User: The target is a DUF4232 domain-containing protein from Streptomycetaceae: MGLRAAAVYVTNCGTSPRKVSGYPLTHVLDEDLNRVEVTVHQGSSITTGIDDPAPTTVELAPGQRATATLVWRNTVTDATVVATTGAFVEITPAKGAPPQLTPMMVDLGNTGKLDVTAWRRSAD
The starting binder is a nanobody: EVQLVESGGGLVQAGGSLRLSCAASGSIGSIKAMGWYRQAPGKQRVVVASILDDGKTAYSNSVKGRFTISRDNAKNTVYLQMNSLKPEDTAVYYCWLYGMSPTNYWGQGTQVTVSS

The two are predicted to dock like this:
């Protein structure tokens, strides 16, 4: 019933090793670039079919990527709550780092919830 | 590597206009999105405008109707035409690019100062 998942990435485009750890700081923006009201949960309890590792520190050599998975449901469970749809996901890889804006449709229905998994090393 | 170079910032009186440019160079590949963020003194960096590879634009509510983003595909350059400038538009404006290898690039920023 309305289960959605999508990957997000961060790439070390620099010349020295960098680290990311824990969970991505995540915001959803609508087509007017306003933040959508959504509760972001760390870790996914929605399904056992995705890679949901314990948070750790991921070291990225130049050119390497980390990935995390966003998981949500597109369901309408309360007829009095307006459905919401995001057009972008804004990811901050680490505190103080510049945000990354990714065009992505996030059709939350009226659940107001989004799960995010911890960073893990992505294949090159 | 990709380099983003902003230009066009400066000092302008309220009601005036500025045109920012951001040229992308290097091993760019396909550009999925380009845009502008700004950071006012003491504030966090926030998105101002974006343009997708299909030409679709988006604007924050604070700049709608006053700012226009456009793109020159031949030059890999994005522009921000800023009209009817207000003192609250004073900020460092950062060019931003999202590439095909889901990688984001940032410019060094250009200062825009709007005096009353």
């Amino acid at each position: 019933m309305g289960l959605r998942a999508a990957a997000v990435y961060v790439t070390n485009c620099g010349t020295s090793p960098r680290k990311v750890s824990g969970y991505p700081l995540t915001h959803v923006l609508d087509e007017d670039l306003n933040r959508v009201e959504v509760t972001v949960h760390q870790g996914s309890s929605i399904t056992t079919g995705i890679d949901d590792p314990a948070p750790t520190t991921v070291e990225l050599a130049p050119g390497q990527r980390a990935t995390a998975t966003l998981v949500w449901r597109n369901t309408v469970t309360d007829a009095t709550v307006v459905a919401t749809t995001g057009a972008f996901v804004e990811i901050t890889p680490a505190k103080g780092a510049p945000p990354q804006l990714t065009p992505m449709m996030v059709d939350l229905g009226n659940t107001g919830k989004l799960d995010v998994t911890a960073w893990r090393r992505s294949a090159d | 590597e990709v380099q983003l170079v902003e230009s066009g910032g400066g000092l302008v009186q309220a009601g005036g206009s500025l045109r920012l440019s951001c040229a992308a160079s290097g091993s760019i590949g396909s550009i999925k999105a380009m845009g502008w963020y700004r950071q006012a003194p003491g504030k966090q960096r926030v998105v101002v405008a974006s343009i997708l590879d299909d030409g679709k634009t988006a604007y924050s509510n604070s700049v709608k109707g006053r700012f226009t983003i456009s793109r020159d595909n031949a030059k890999n350059t994005v522009y921000l035409q800023m009209n009817s400038l207000k003192p609250e538009d004073t900020a460092v404006y950062y060019c931003w690019l999202y590439g095909m290898s889901p990688t984001n690039y940032w410019g060094q920023g250009t200062q825009v100062t709007v005096s009353s």
Where do they meet?

Advisor: With each chain numbered sequentially, the binder's CDR3 lies against target Y9, T11, C13 and the Q100 to P103 strand. CDR2 covers target L33, F88 and P103, while the framework reaches target D32, L33, E90, P98 and P99. All structures and binding effects here are computed predictions, not measurements.

User: What's the verdict on binder L52->F in the first round?

Advisor: Unfavourable, with much weaker predicted binding. In CDR2, L52 rests against target F88 and P103. With phenylalanine, no reliable complex emerges, perhaps because the ring is too bulky. The starting design remains the incumbent, the best so far.

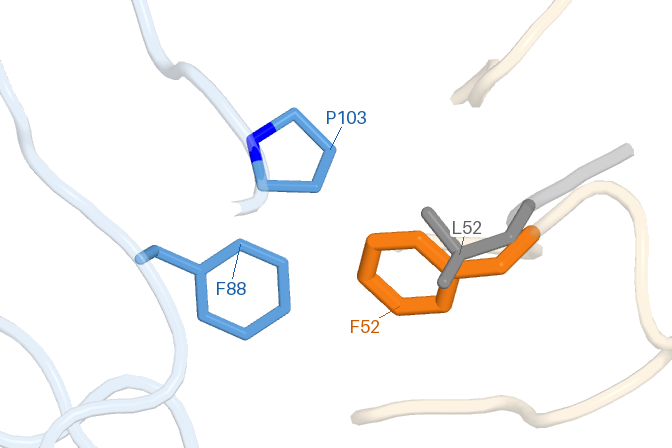
L52->F beside target F88 and P103, with the old side chain gray, the new one orange and target residues blue. Only one of the repeated predictions is pictured each time, with dashes for its possible hydrogen bonds; some don't hold up in repeat predictions, and the text doesn't count them.

User: Does A58->Y reduce the binder's affinity for the target?

Advisor: No, predicted affinity rises sharply. Alanine at this CDR2 position touches only target L33, whereas tyrosine also reaches E31, A87 and F88. The ring probably covers a largely nonpolar patch that a methyl group leaves open. Y58 carries forward.

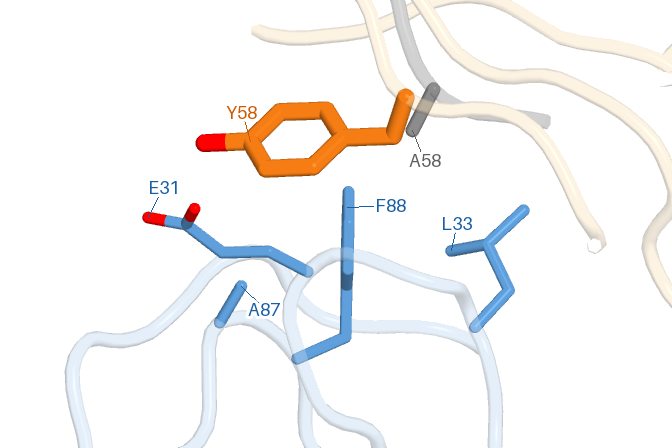
A58->Y with target E31, L33, A87 and F88.

User: Explain whether N104->Y gains or loses affinity compared with the incumbent.

Advisor: It gains predicted affinity. In CDR3, N104 hydrogen-bonds to target Q100 and the L101 backbone. Tyrosine gives up the first bond, keeps the second and lies against both residues, so added packing may explain the gain. The backbone of binder P102 also picks up a hydrogen bond to target T11. Y104 is kept.

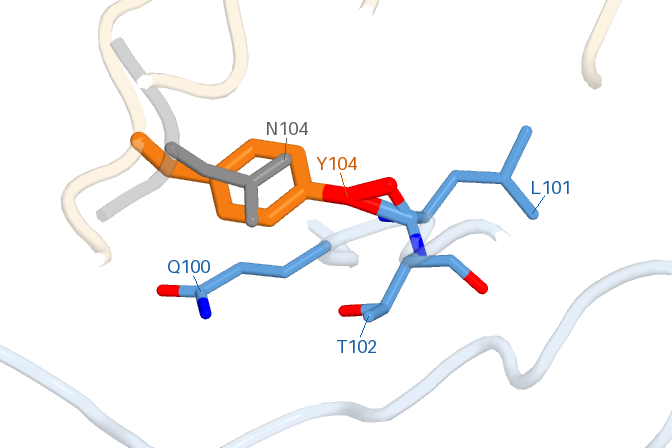
N104->Y with target Q100, L101 and T102.

User: What's the likely effect of T103->N?

Advisor: Likely no real change in modelled binding. CDR3's T103 touches target T11, and asparagine adds a hydrogen bond to that contact, which may only repay the cost of shedding water. T103 stays.

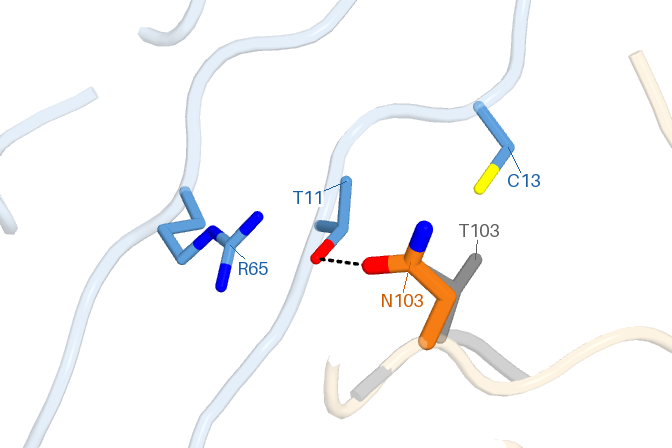
T103->N with target T11, C13 and R65.

User: What's the verdict on Y58->F, Y98->R and S101->T together?

Advisor: Neutral, with predicted binding about the same. F58 keeps tyrosine's contacts with target E31, L33 and F88, suggesting the ring matters more than the hydroxyl. In CDR3, R98 only grazes target T102 and P103, where Y98 sits snugly, and T101 loses serine's backbone hydrogen bond to target R65. The contacts don't explain why those losses cost so little. The incumbent stands.

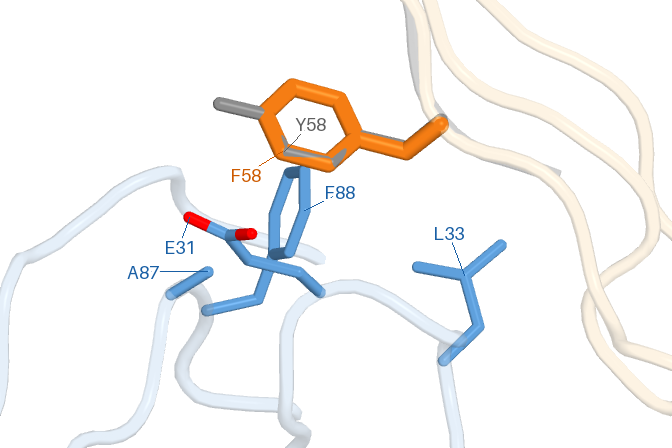
Y58->F with target E31, L33, A87 and F88.

User: Do T103->S, Y104->S and Y105->A reduce affinity?

Advisor: Yes, predicted affinity falls. S103 slips away from target T11, S104 bonds to target Q100 but lets go of L101, and A105 loses target C13. Binder N61 gains contact with target D32, but the smaller CDR3 side chains probably surrender too much packing. None can be blamed alone, and none is kept.

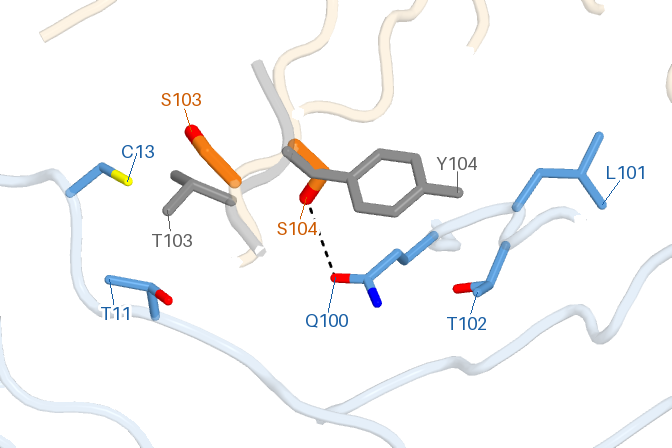
Y104->S and T103->S with target T11, C13, Q100 and L101.

User: Does a variant with Y58->F, Y59->S and Y105->R gain or lose affinity?

Advisor: It is predicted to lose a great deal. In the incumbent, Y58 covers target E31, L33 and F88, Y59 skims the target's E31 to L33 loop, and Y105 meets target C13. The variant has no dependable placement and is dropped. Since F58 is tolerated in an earlier combination, suspicion leans toward the other two substitutions.

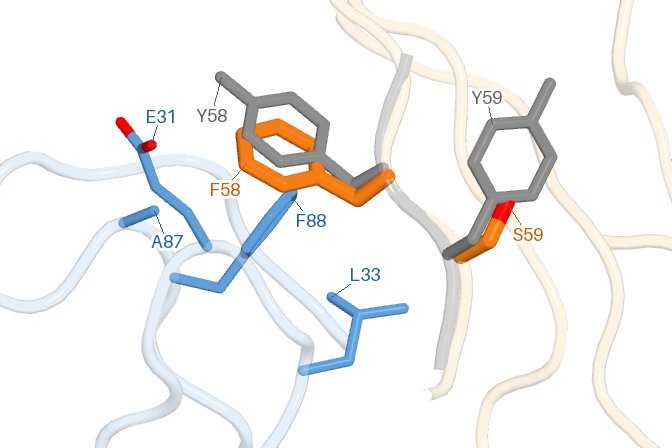
Y58->F and Y59->S overlaid on the incumbent's pose, near target E31, L33 and F88.

User: What's the likely effect of Y104->F?

Advisor: A large predicted loss in binding. Y104 lies against target Q100 and L101 and hydrogen-bonds to the L101 backbone. Phenylalanine lacks only the hydroxyl, yet gives no convincing complex, which suggests that this polar tip anchors the ring. Y104 stays.

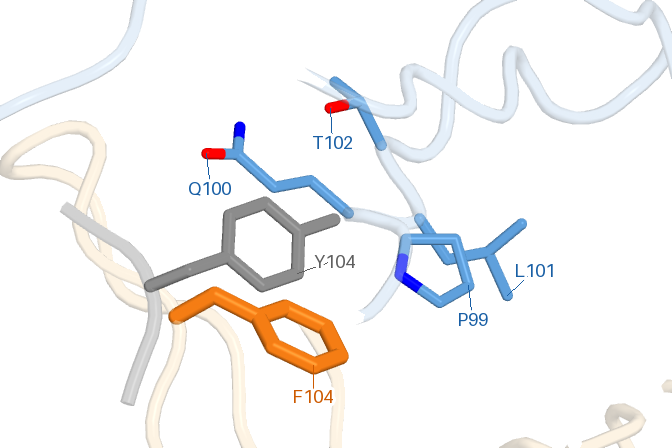
Y104->F with target P99, Q100, L101 and T102.

User: What's the verdict on S50->Y, Y98->F and Y105->W?

Advisor: Strongly unfavourable for predicted binding. CDR2's S50 touches target F88, Y98 touches target T102 and P103, and Y105 touches target C13. The variant cannot be placed reliably and is set aside. Crowding at 50 or 105 is plausible, but the effects aren't separable.

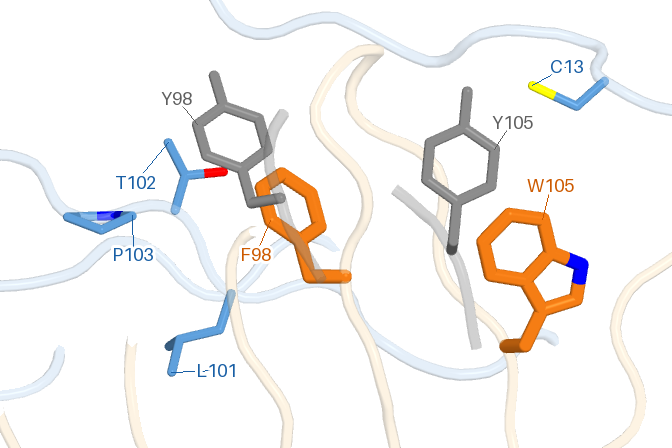
Y98->F and Y105->W with target C13, L101, T102 and P103.

User: Does P102->H reduce affinity?

Advisor: No, computed affinity increases. At this CDR3 position, histidine keeps proline's contact with target Y9 and its backbone hydrogen bond to target T11, while contact with target R65 drops out in this model. Those contacts don't explain the gain, though removing proline may let the loop relax. H102 joins the incumbent.

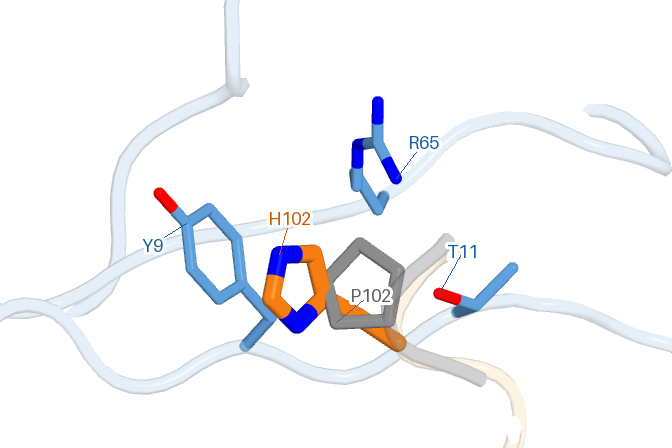
P102->H with target Y9, T11 and R65.

User: Explain whether combining Y58->K, Y59->H and H102->I gains or loses affinity.

Advisor: It loses heavily in the prediction. K58 retains tyrosine's partners and adds a salt bridge to target E31, while H59 remains peripheral. I102 touches target Y9 and R65 but lacks the backbone bond to T11. A salt bridge may be poor compensation for that bond and the ring at 58. The incumbent holds.

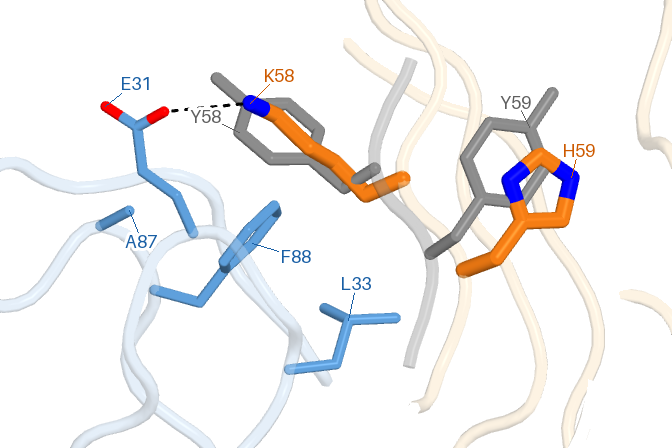
Y58->K and Y59->H with target E31, L33, A87 and F88.

User: What's the likely effect of Y59->V, W96->D and S101->N?

Advisor: Likely a gain in modelled binding. V59 stays marginal, CDR3's D96 gives up most of tryptophan's contact with target L101, and N101 preserves the backbone bond to target R65. The new contacts arise in the framework: binder S60 meets target L33, and binder N61 forms a backbone-to-backbone hydrogen bond with target D32. The binder may settle closer to that loop, though no single substitution earns the credit. All three carry forward.

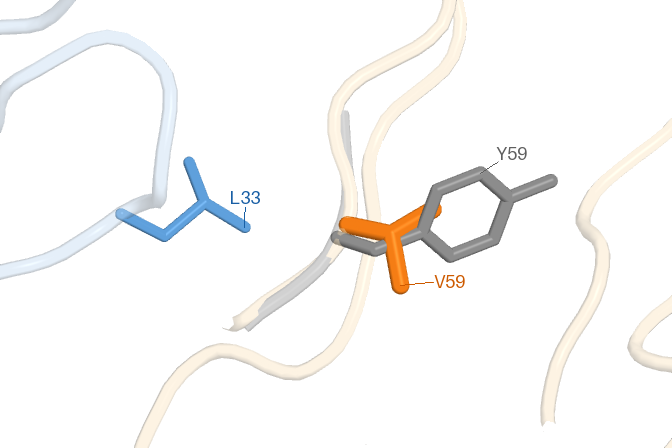
Y59->V with target L33.

User: What's the verdict on Y104->L?

Advisor: Unfavourable, with far weaker binding expected. No trustworthy complex is found. Leucine is hydrophobic but has neither tyrosine's flat ring for target Q100 and L101 nor a hydroxyl for the L101 backbone, and the site probably needs both. Y104 remains.

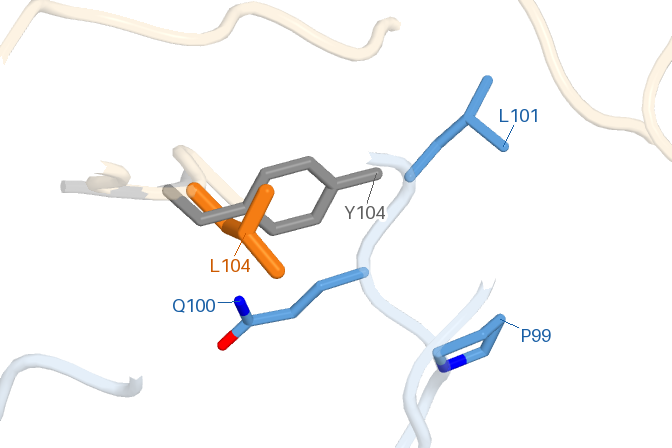
Y104->L overlaid on the incumbent's pose, near target P99, Q100 and L101.

User: Does D96->E reduce affinity?

Advisor: No, predicted affinity seems steady. D96 hardly reaches target L101, while the longer glutamate hydrogen-bonds to its backbone. Binder Y104 then leaves L101 and bonds to target T102, and binder K32 loses target P103. This looks like an even trade, and D96 stays.

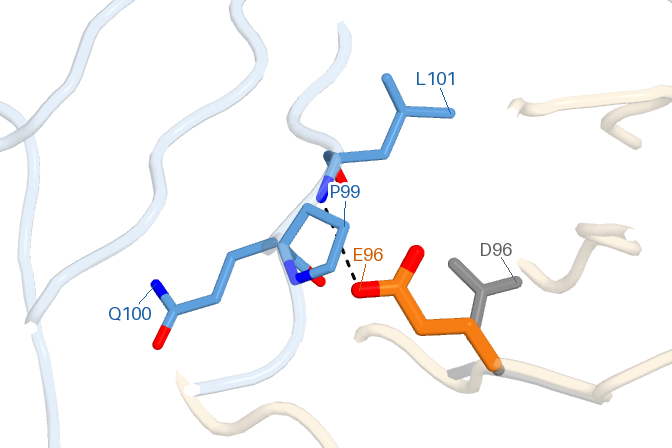
D96->E with target P99, Q100 and L101.

User: Does the variant with K32->L, Y58->A and Y104->T gain or lose affinity?

Advisor: It loses much of its predicted affinity. CDR1's L32 no longer holds target P103, A58 keeps target L33 and F88 but loses E31, and T104 bonds to target Q100 without reaching L101. Binder Y37 also trades its contacts with target E90, P99 and L101 for a bond to the L101 backbone. A few new contacts elsewhere apparently can't offset these losses, so the incumbent stands.

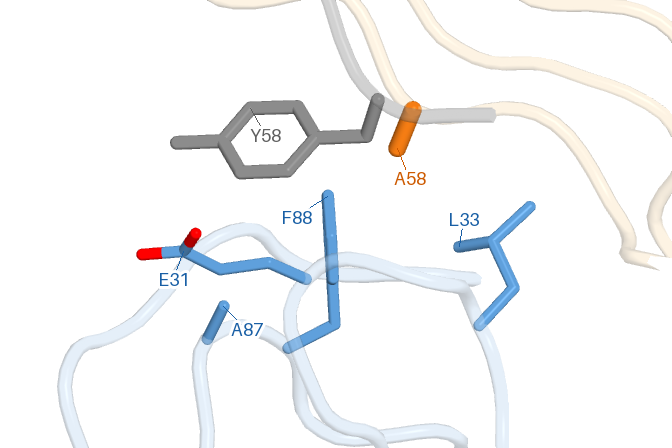
Y58->A with target E31, L33, A87 and F88.

User: What's the likely effect of Y58->L, Y104->F and Y105->I?

Advisor: A steep drop in predicted binding. These tyrosines engage the target around F88, L101 and C13 respectively, and without them the binder finds no clear position. Y104->F is very damaging alone, so this round says little about the other two. None is adopted.

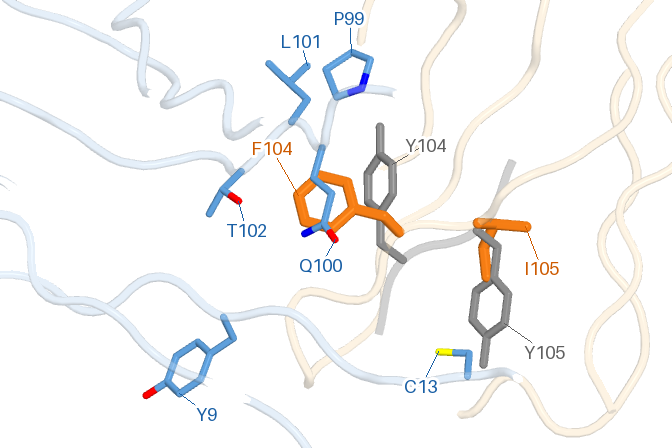
Y104->F and Y105->I overlaid on the incumbent's pose, near target Y9, C13, Q100 and L101.

User: What's the verdict on Y105->F?

Advisor: Unfavourable, with far weaker computed binding. Y105 rests on target C13, and phenylalanine leaves the binding arrangement uncertain. The hydroxyl seems to matter, although the contacts show no hydrogen bond to explain why. Y105 is retained.

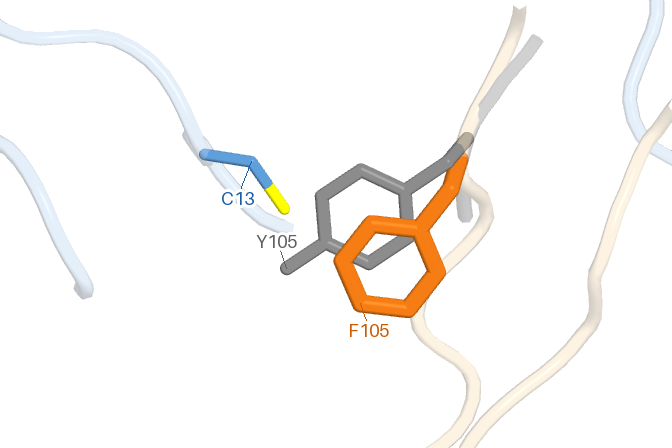
Y105->F overlaid on the incumbent's pose, near target C13.

User: Does Y98->V reduce affinity?

Advisor: Yes, predicted affinity falls sharply. Y98 spans target T102 and P103, while valine yields no credible complex. Since arginine is tolerated in an earlier combination, the trouble may be valine's short, branched shape more than the missing ring. Y98 stays.

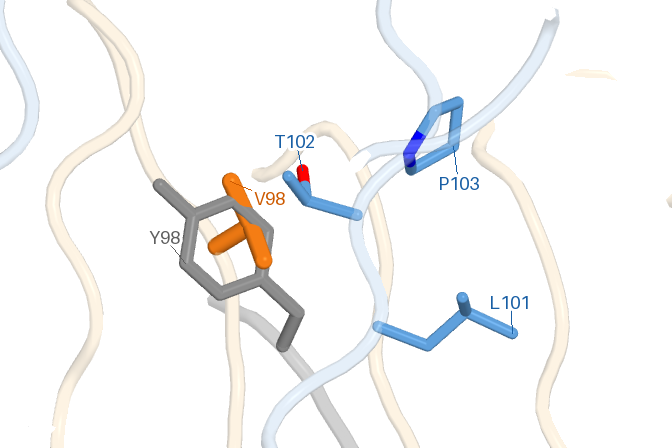
Y98->V with target L101, T102 and P103.

User: Explain whether T103->S gains or loses affinity.

Advisor: Neither; predicted affinity is conserved. Threonine sits against target T11 and C13, and serine, a methyl group smaller, only brushes them. That packing seems to contribute little. The incumbent is unchanged.

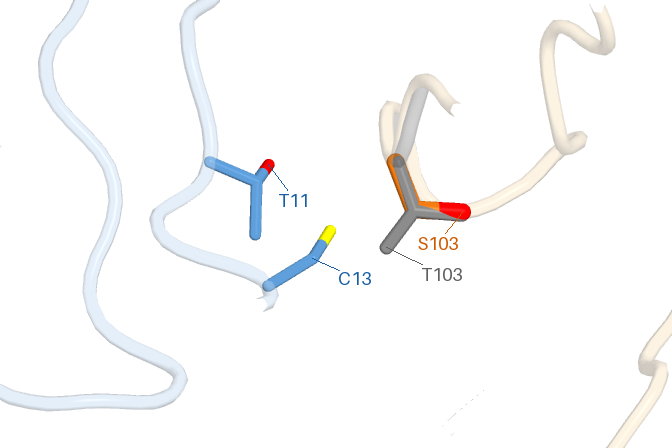
T103->S with target T11 and C13.

User: Which design is best overall?

Advisor: The one carrying A58->Y, Y59->V, W96->D, S101->N, P102->H and N104->Y. It is predicted to bind far better than the start, through a confidently modelled interface.

Its sequence is: EVQLVESGGGLVQAGGSLRLSCAASGSIGSIKAMGWYRQAPGKQRVVVASILDDGKTYVSNSVKGRFTISRDNAKNTVYLQMNSLKPEDTAVYYCDLYGMNHTYYWGQGTQVTVSS

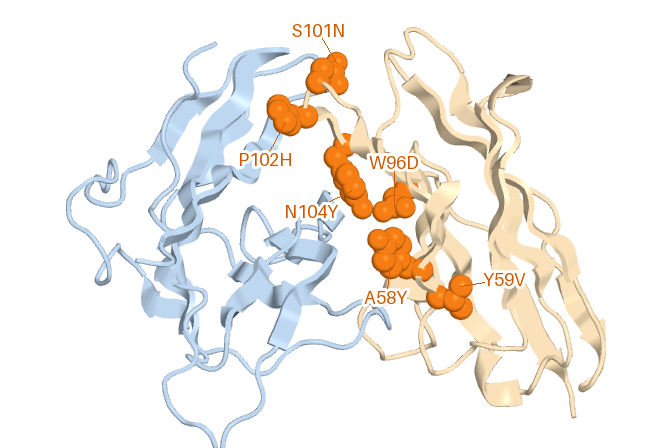
The final complex, with the target pale blue, the binder pale orange and side chains that differ from the start as orange spheres.

User: What does this target want from a binder?

Advisor: The predictions favour an aromatic ring at binder 58, over target E31, L33 and F88, and tyrosine at binder 104, where it can both cover target Q100 and L101 and make a hydrogen bond. They also favour binder Y105 against target C13, histidine over proline at binder 102 beside target Y9 and T11, and a long side chain such as Y98 across target T102 and P103. Framework Y37, N61, K64 and W106 add contacts with target E90, D32, P98 and P99, though no round tests them.

Binder 103 accepts several small polar residues, and 96 takes either aspartate or glutamate. The predictions argue against removing the hydroxyl at 104 or 105, placing phenylalanine at 52 or valine at 98, and shrinking several interface tyrosines at once.